Reshaping a minibinder against a CULT domain

A tryptophan sits in a loop of this target, a CULT domain-containing protein from Desulfobacterales. Two more tryptophans lie on strands of the same site, which also offers aliphatic side chains and exposed backbone. The binder was a 91-residue miniprotein. All structures and binding outcomes described here came from prediction, and none was measured.

Target sequence: MLNSFVEDETEDNLSDQEEYIFCRQCHNMITTPAERIEVRGSHRHTFANPHGIVFEIGCFRTVKGCGHAGPVSTDFSWFSGFSWRIAVCIKCLTHLGWLFASPDQGHFHGLILDRLITQ

Starting binder sequence: MDEELERILRGKNKVERVSLALEYLAKRGRLSRREFRREFRELKRELVRRMREIDPEKAEELERELDIAERNADLLYNMIKYGGFGLSRRQ

In silico complex, binder last:
Amino acid sequence: MLNSFVEDETEDNLSDQEEYIFCRQCHNMITTPAERIEVRGSHRHTFANPHGIVFEIGCFRTVKGCGHAGPVSTDFSWFSGFSWRIAVCIKCLTHLGWLFASPDQGHFHGLILDRLITQ
Amino acid sequence: MDEELERILRGKNKVERVSLALEYLAKRGRLSRREFRREFRELKRELVRRMREIDPEKAEELERELDIAERNADLLYNMIKYGGFGLSRRQ
């Protein structure tokens, strides 16, 4: 029919087929692809901690499926100016990443991508 | 001692109760990883025992949540010892 109808159907298909991001361990819903953001010019970052453990993280604005444990720290933060706190799955307590927060720059989650599954 | 354990039991949700338990263990000084696992297990047993005297259904829930945390003990130990990124703190 009209080209606008095709675009409307595309939007309907995207709306009807929303993806979710789950904890790989227990399938608790953690966040959605719509919450992806870029931080320092990228959504994805690869960092090593001082023990040489490498993490590939994705940055997300809102993450409802995580709880936060332990103290706030600024030690060795991968994002200058941000403190961090450990983020865990609220259901199974798997370590999924960190909440990064700054008084001047807001906050976001860095989630360890290989501990998540998108469906 | 009893007041500290009761504070843990009054945590609002499982993440808060686990976080409070970790704070309790952190106050006991510097623990090795093996000592931390042992101390966590002992704390779990005592918390569950106390809750069972109050509310057996909640005690079963508490045991399940603490069993999950115990399975993640190496990560939780790293959070306490190394600030969550696994770094040794200089003495």
């Amino acid at each position: 029919m009209l080209n606008s109808f095709v675009e409307d159907e595309t939007e309907d298909n995207l709306s009807d087929q929303e993806e979710y991001i789950f904890c790989r361990q227990c399938h608790n819903m953690i966040t959605t692809p719509a919450e992806r953001i870029e931080v320092r010019g990228s959504h994805r970052h690869t960092f090593a901690n001082p023990h040489g453990i490498v993490f590939e993280i994705g940055c997300f604005r809102t993450v409802k499926g995580c709880g936060h444990a332990g103290p706030v720290s600024t030690d060795f933060s991968w994002f200058s100016g941000f403190s961090w706190r450990i983020a865990v799955c609220i259901k199974c307590l798997t370590h999924l990443g960190w909440l990064f927060a700054s008084p001047d720059q807001g906050h976001f989650h860095g989630l360890i991508l290989d501990r998540l599954i998108t469906q | 001692m009893d007041e500290e354990l009761e504070r843990i039991l009054r945590g609002k949700n499982k993440v808060e109760r686990v976080s409070l338990a970790l704070e309790y263990l952190a106050k006991r000084g510097r623990l090795s990883r093996r000592e931390f696992r042992r101390e966590f297990r002992e704390l779990k047993r005592e918390l569950v025992r106390r809750m069972r005297e109050i509310d057996p259904e909640k005690a079963e829930e508490l045991e399940r949540e603490l069993d999950i945390a115990e399975r993640n003990a190496d990560l939780l130990y790293n959070m306490i010892k190394y600030g969550g990124f696994g770094l040794s703190r200089r003495q």

In the starting model, the binder's second helix lay against the target's G67 to G70 and the region from V88 to L93. Its fourth helix touched the target's I86, C92, L93 and H95. In the binder's tail loop, F85 packed against the target's F76, W78, W84 and W98. Each mutant was built on the running best, initially this design, and compared with it. Mutations always refer to binder residues.

The first mutant, K14->V, was predicted to diminish binding. This lysine in the second helix had donated a hydrogen bond to the backbone of the target's K91, and with valine no reliable pose emerged. A short, branched side chain cannot make that bond and may have lacked the reach to offer anything in its place.

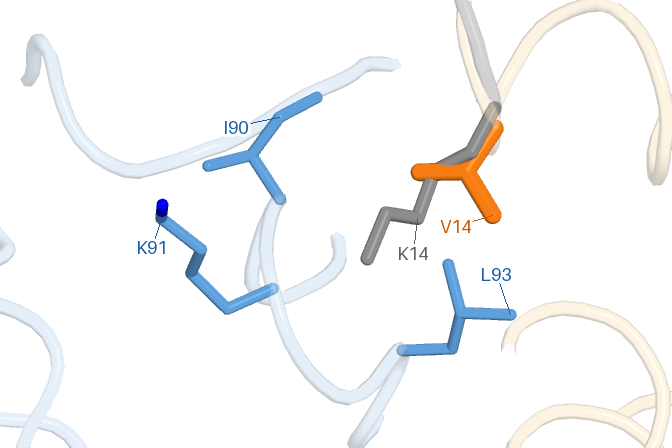
K14->V near the target's I90, K91 and L93, with the old side chain in gray, the new one in orange and target residues in blue. These views use one predicted model apiece and draw its polar contacts as dashes; the description keeps to bonds found in a majority of the models.

With K14->E/I68->V/N72->Q, the modelled interaction got much weaker. In the fourth helix, I68 had packed against the target's C92 and L93, while N72 grazed C92 to T94. The mutant could not be placed with confidence. Reversing the charge at position 14 and trimming a hydrophobic contact were both plausible costs, but their effects could not be separated.

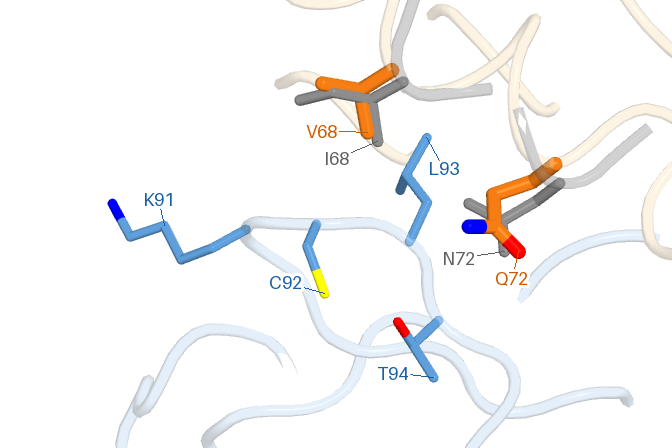
I68->V and N72->Q beside the target's K91, C92, L93 and T94.

K14->M was computed to be favorable and became the running best. The hydrogen bond to the backbone of the target's K91 gave way to packing against K91 and L93. Methionine is long and flexible like lysine, but uncharged. Together with the valine result, this suggested that the position suited a nonpolar side chain provided it could reach the target.

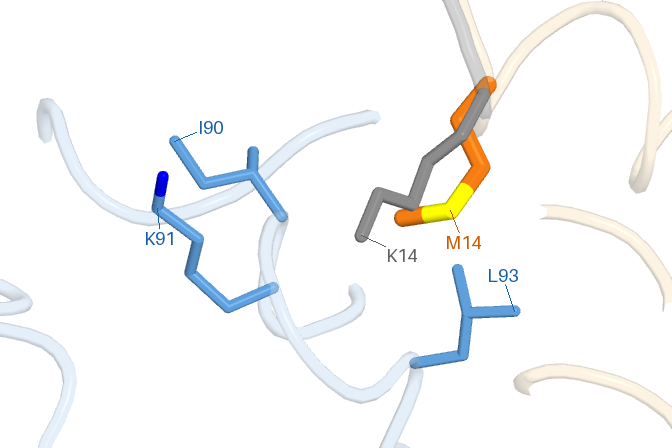
K14->M with the target's I90, K91 and L93.

Predicted binding fell sharply with V15->Q/Y82->H. V15, in the second helix, had rested on the target's G67, H68, V88 and I90, and Y82, in the fourth, on the target's H51. No dependable pose remained. A polar amide may have fitted poorly on the largely nonpolar patch beneath V15, though the smaller ring at position 82 could also have contributed.

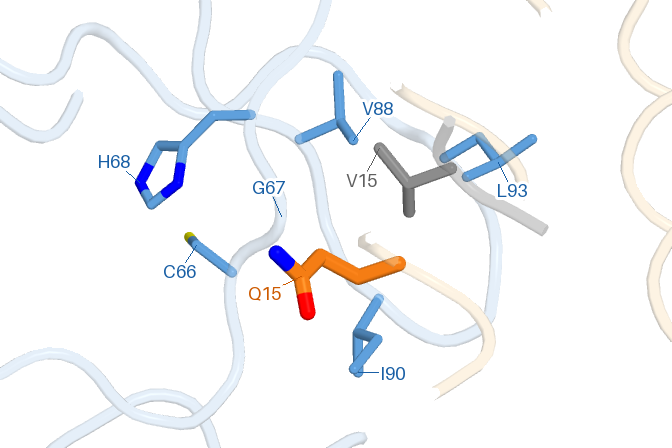
V15->Q among the target's G67, H68, V88, I90 and L93.

S19->V/L87->I was computed to be strongly unfavorable. S19, in the second helix, had packed on the target's A69 and hydrogen-bonded to the backbone of its G70, whereas L87 in the tail had no stable contact in the running best. The model found no convincing arrangement for the mutant. Valine lacks serine's hydroxyl, making the lost hydrogen bond a reasonable but unproven explanation.

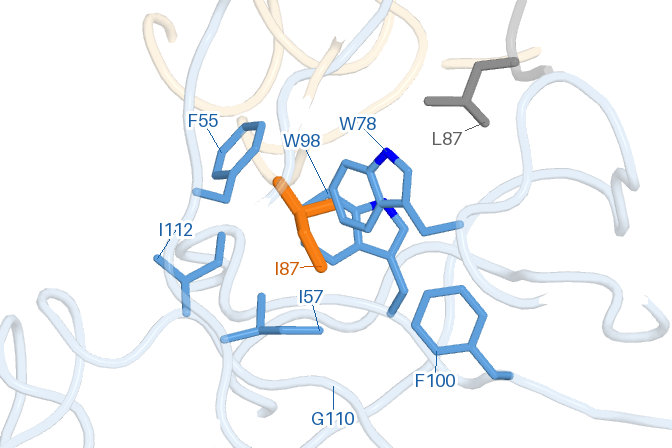
L87->I, with the mutant laid onto the earlier pose, near target residues including F55, W78, W98 and F100.

F85->V/L87->I left predicted binding about the same, and the running best was kept. There, F85 packed only on the target's W84. Valine in its place touched the target's S77, W78, W84, W98 and F100, while I87 brushed P50 and F76, so a longer list of neighbors brought no computed gain. Since L87->I was tolerated here, suspicion for the previous result fell more on S19->V.

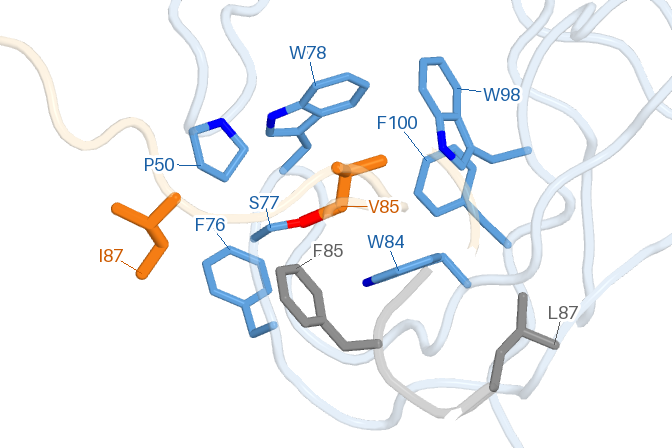
F85->V and L87->I near the target's P50, F76, W78, W84, W98 and F100, with the old binder laid onto the new pose.

The single mutation A69->L was predicted to diminish binding severely. This alanine in the binder's fourth helix had only just reached the target's L93, yet with leucine the complex had no trustworthy pose. A light contact need not mean spare room: the larger side chain may have crowded the interface or disturbed the binder's own helix packing.

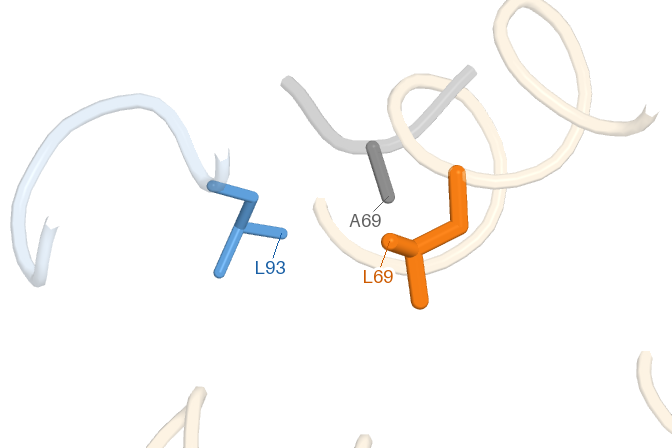
A69->L next to the target's L93.

For F85->V/R89->L, the modelled interaction was essentially unchanged, and neither mutation was kept. V85 again went beyond the target's W84 to reach S77, W78, W98 and F100. Further along the tail, R89 gave up a salt bridge with the target's D75, and leucine packed instead on the target's F47, A48 and V54. The new nonpolar contacts may simply have offset what was lost.

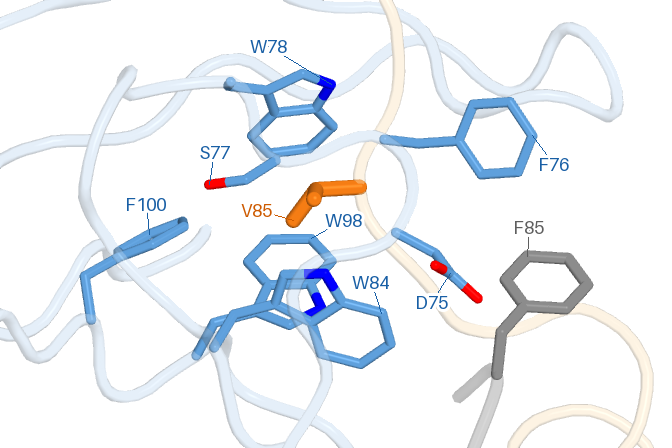
F85->V near the target's F76, W78, W84, W98 and F100, with the old binder laid onto the new pose.

E23->K made the modelled interaction weaker. The glutamate, in the second helix, had skimmed the target's G70 and P71. Lysine made no lasting contact, and the binder's V15 also lost its packing on the target's H68. The charge reversal may have altered how the helix sat, although such faint original contacts explained little.

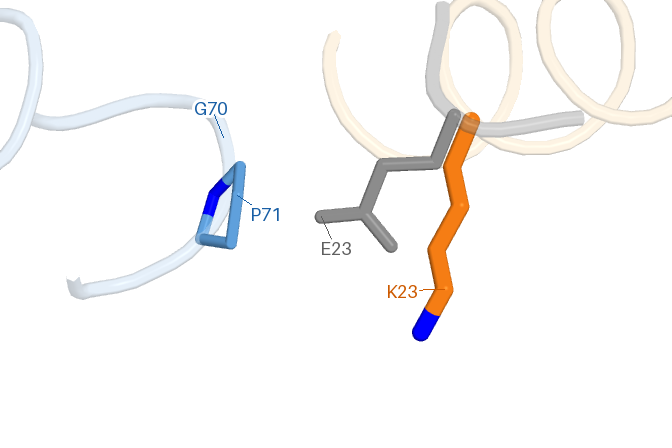
E23->K beside the target's G70 and P71.

G86->P/L87->I was predicted to boost binding, and both mutations joined K14->M in the running best. Neither tail position had held a steady contact before. Now P86 packed against the target's W78, W84, W98 and F100 and formed a backbone-to-backbone hydrogen bond with W78. I87 packed on the target's P50 and F76 and made its own backbone hydrogen bond to W78. The binder's G84 gained a backbone hydrogen bond to the target's W98 and its R89 settled on the target's P50, while its F85 left the target's W84.

Proline's ring stacks well against aromatic faces and restricts a backbone that glycine leaves flexible, so it probably both filled this pocket and steadied the tail. It was not tested without I87, however, and the gain belonged to the pair.

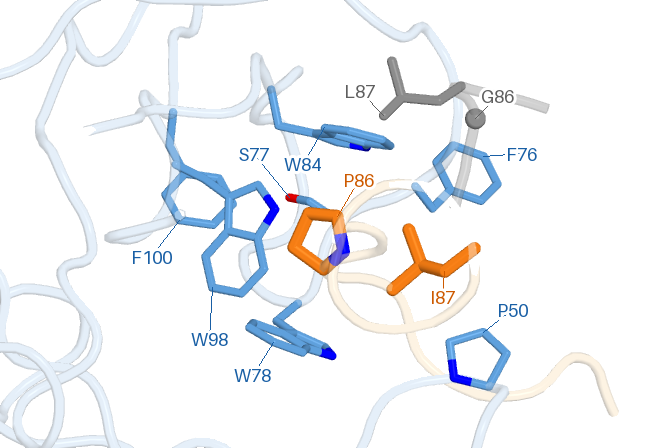
G86->P and L87->I with the target's P50, F76, W78, W84, W98 and F100, the old binder being laid onto the new pose.

P86->L was computed to be unfavorable. Leucine gave up proline's aromatic packing and its hydrogen bond with the target's W78, and merely grazed the target's N49 and F55. The binder's G84 and I87 lost their backbone hydrogen bonds, and I87 came away from the target's P50. Hydrophobicity alone was apparently insufficient, which pointed to proline's compact shape and constrained backbone.

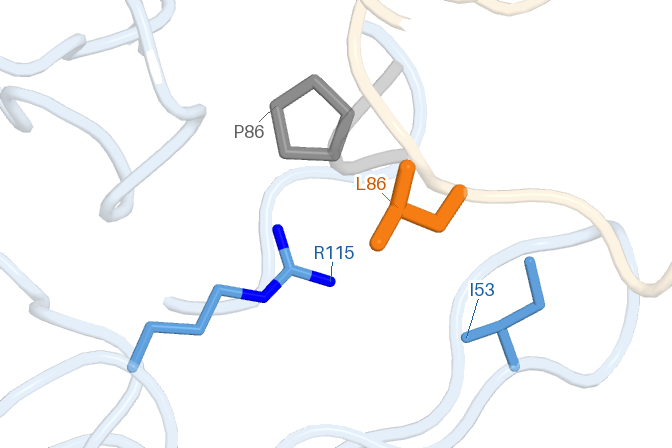
P86->L near the target's I53 and R115, with the old binder laid onto the new pose.

A large drop in predicted binding followed N72->D/S88->R/R89->G. N72 had been hydrogen-bonded to the backbone of the target's C92, but aspartate, which lacks the amide donor, made no steady contact. In the tail, S88 had lightly touched the target's A48, P50 and W78, and arginine only brushed F76. Glycine gave up R89's packing on the target's P50 and barely reached A48 and N49. The pose shifted, bringing the binder's L75 onto the target's H95 but breaking the backbone hydrogen bonds from its Y82 and P86 to the target's N49 and W78. No single mutation could be blamed.

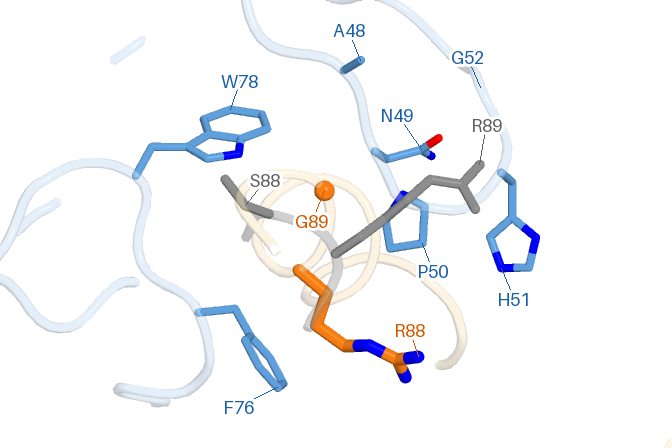
S88->R and R89->G near target residues including A48, N49, P50, F76 and W78.

V15->E/K81->R was computed to be highly unfavorable. V15 had packed on the target's G67, V88 and I90, and K81, in the fourth helix, had bonded through its backbone to the target's H51. The mutant's placement was uncertain. Arginine is a conservative replacement for lysine, so a charge on the nonpolar patch seemed the likelier cause, echoing the glutamine mutant, though neither change at position 15 was tested alone.

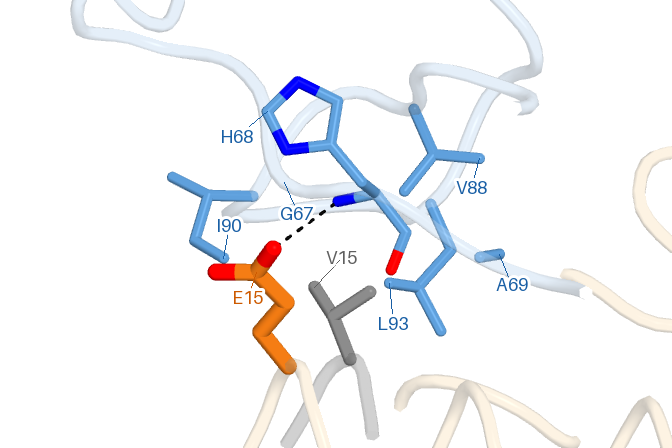
V15->E among the target's G67, H68, A69, V88, I90 and L93.

The modelled interaction got weaker with K27->R/L31->M/A73->L. These positions, in the second helix, the following loop and the fourth helix, had no persistent contact with the target before or after. The binder's R89 lost its packing on the target's P50, but the contacts did not show how the mutations caused this.

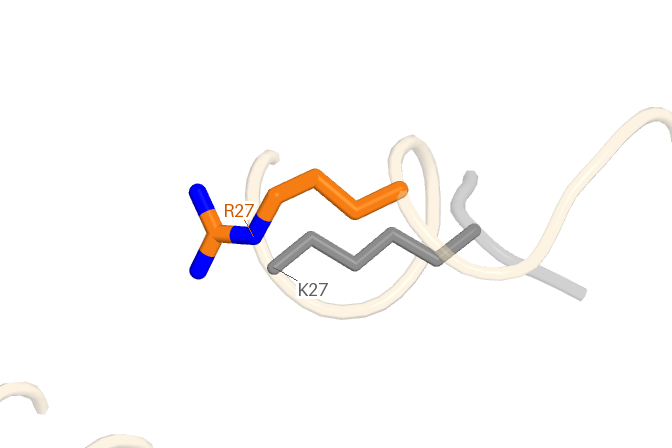
K27->R, with no target residue close enough to be drawn.

L31->M on its own was also predicted to diminish binding. Neither leucine nor methionine at this loop position engaged the target, so the contacts offered no explanation.

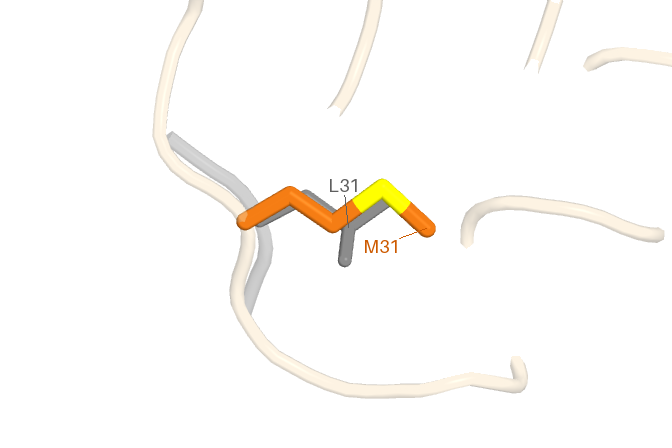
L31->M, with the old binder laid onto the new pose and no target residue near enough to be drawn.

N72->I/K81->Y/P86->G made the modelled interaction far weaker. Isoleucine traded N72's hydrogen bond with the backbone of the target's C92 for packing on L93. Y81 barely met the target's H51, to which K81's backbone had bonded. G86 kept only a faint touch on the target's W84 in place of proline's packing and hydrogen bond. The binder's M79 gained the target's V88, but its G84, F85 and I87 lost contacts with the target's W98, H51 and P50, respectively. The loosened tail resembled that of P86->L, although all three mutations may have contributed.

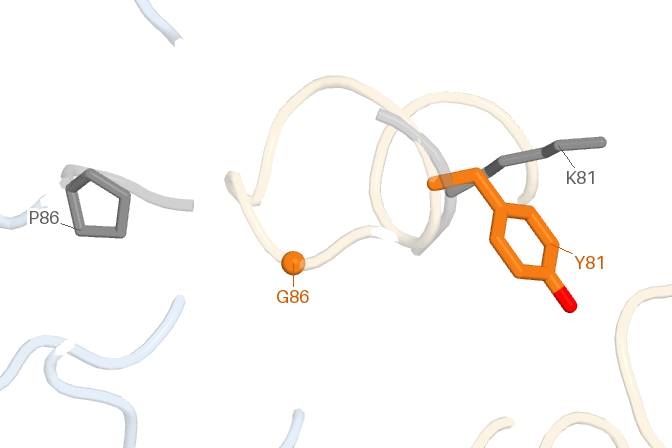
P86->G and K81->Y, with the old binder laid onto the new pose and no target residue within drawing range.

K27->R/L31->M/L75->A was predicted to boost binding, and all three mutations entered the running best. Positions 27 and 31 still made no steady contact, and alanine removed the slight touch of L75, in the fourth helix, on the target's T94. Elsewhere, the binder's M79 gained packing on the target's V88, and its F85 on the target's W84. A smaller residue may have let the helix settle more snugly. The earlier results with L31->M made L75->A the leading candidate, but it was never isolated.

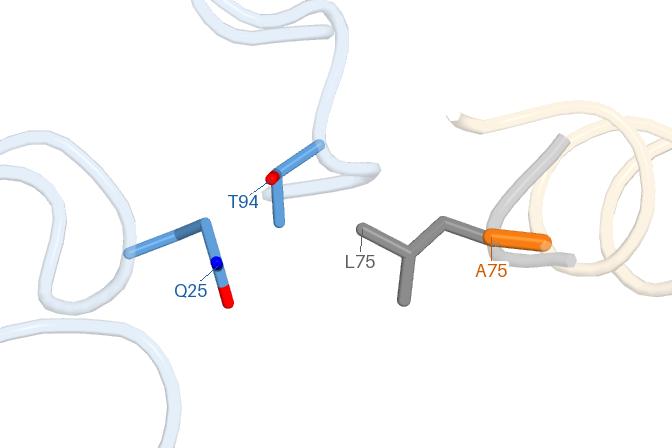
L75->A near the target's Q25 and T94.

A69->V was computed to be very unfavorable. Like alanine, valine hardly touched the target's L93, but the binder's M79 lost its packing on the target's V88, and its F85 a backbone hydrogen bond to the target's N49. Taken with the leucine mutant, this suggested that extra bulk here disturbed the seating of the fourth helix and tail.

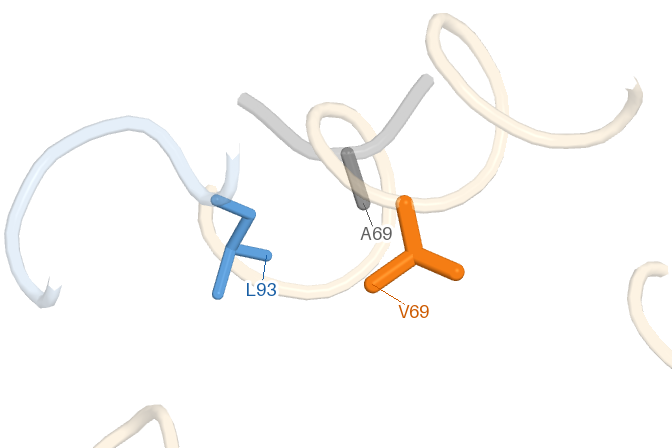
A69->V next to the target's L93.

Predicted binding diminished greatly with M79->Y. This methionine in the fourth helix had packed against the target's I86, V88 and H95, and tyrosine retained only I86. The binder's Y82 also lost its backbone hydrogen bond to the target's N49. A rigid aromatic ring presumably could not follow this surface as the flexible methionine had.

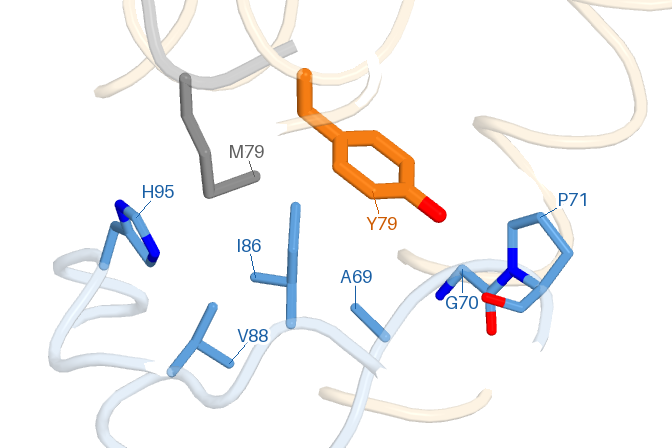
M79->Y among target residues including P71, I86, V88 and H95.

The best design overall carried K14->M/K27->R/L31->M/L75->A/G86->P/L87->I. It was predicted to bind far better than the starting design, with a confidently modelled interface.

Final binder sequence: MDEELERILRGKNMVERVSLALEYLARRGRMSRREFRREFRELKRELVRRMREIDPEKAEELERELDIAERNADALYNMIKYGGFPISRRQ

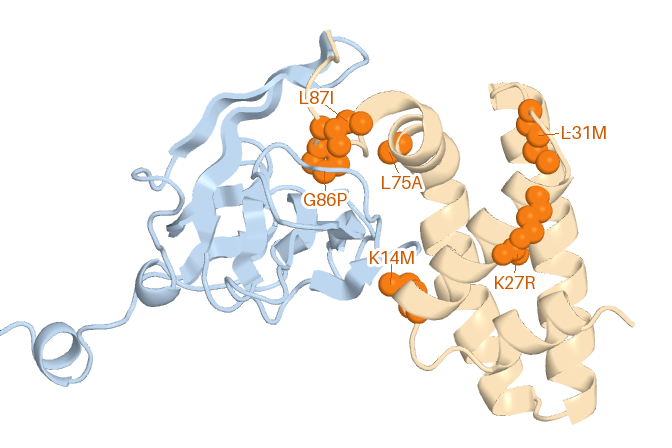
The final complex, with the target in pale blue, the binder in pale orange and the side chains that differ from the start as orange spheres.

Against this target, the predictions favor a compact, rigid residue in the aromatic pocket formed by W78, W84, W98 and F100. Binder P86 filled it, supported by I87 and by backbone hydrogen bonds to the target's N49, W78 and W98, while binder Y82, F85, I87 and R89 covered the target's P50 and H51 between them.

On the helices, they favor nonpolar side chains of the appropriate length: a long M14 for the target's K91 and L93, a small V15 for its V88 and I90, V18 and I68 around its L93, and a flexible M79 across its I86, V88 and H95. Binder S19 and N72 supplied hydrogen bonds to the target's backbone at G70 and C92 and seem worth keeping, though they were only changed in combination.

The predictions argue against enlarging the binder's A69, putting tyrosine at 79, placing lysine at 23 or replacing P86 with leucine, and less directly against glycine at 86 and polar or charged residues at 15. They favor small residues where a helix may need room to settle, as at 69 and possibly 75.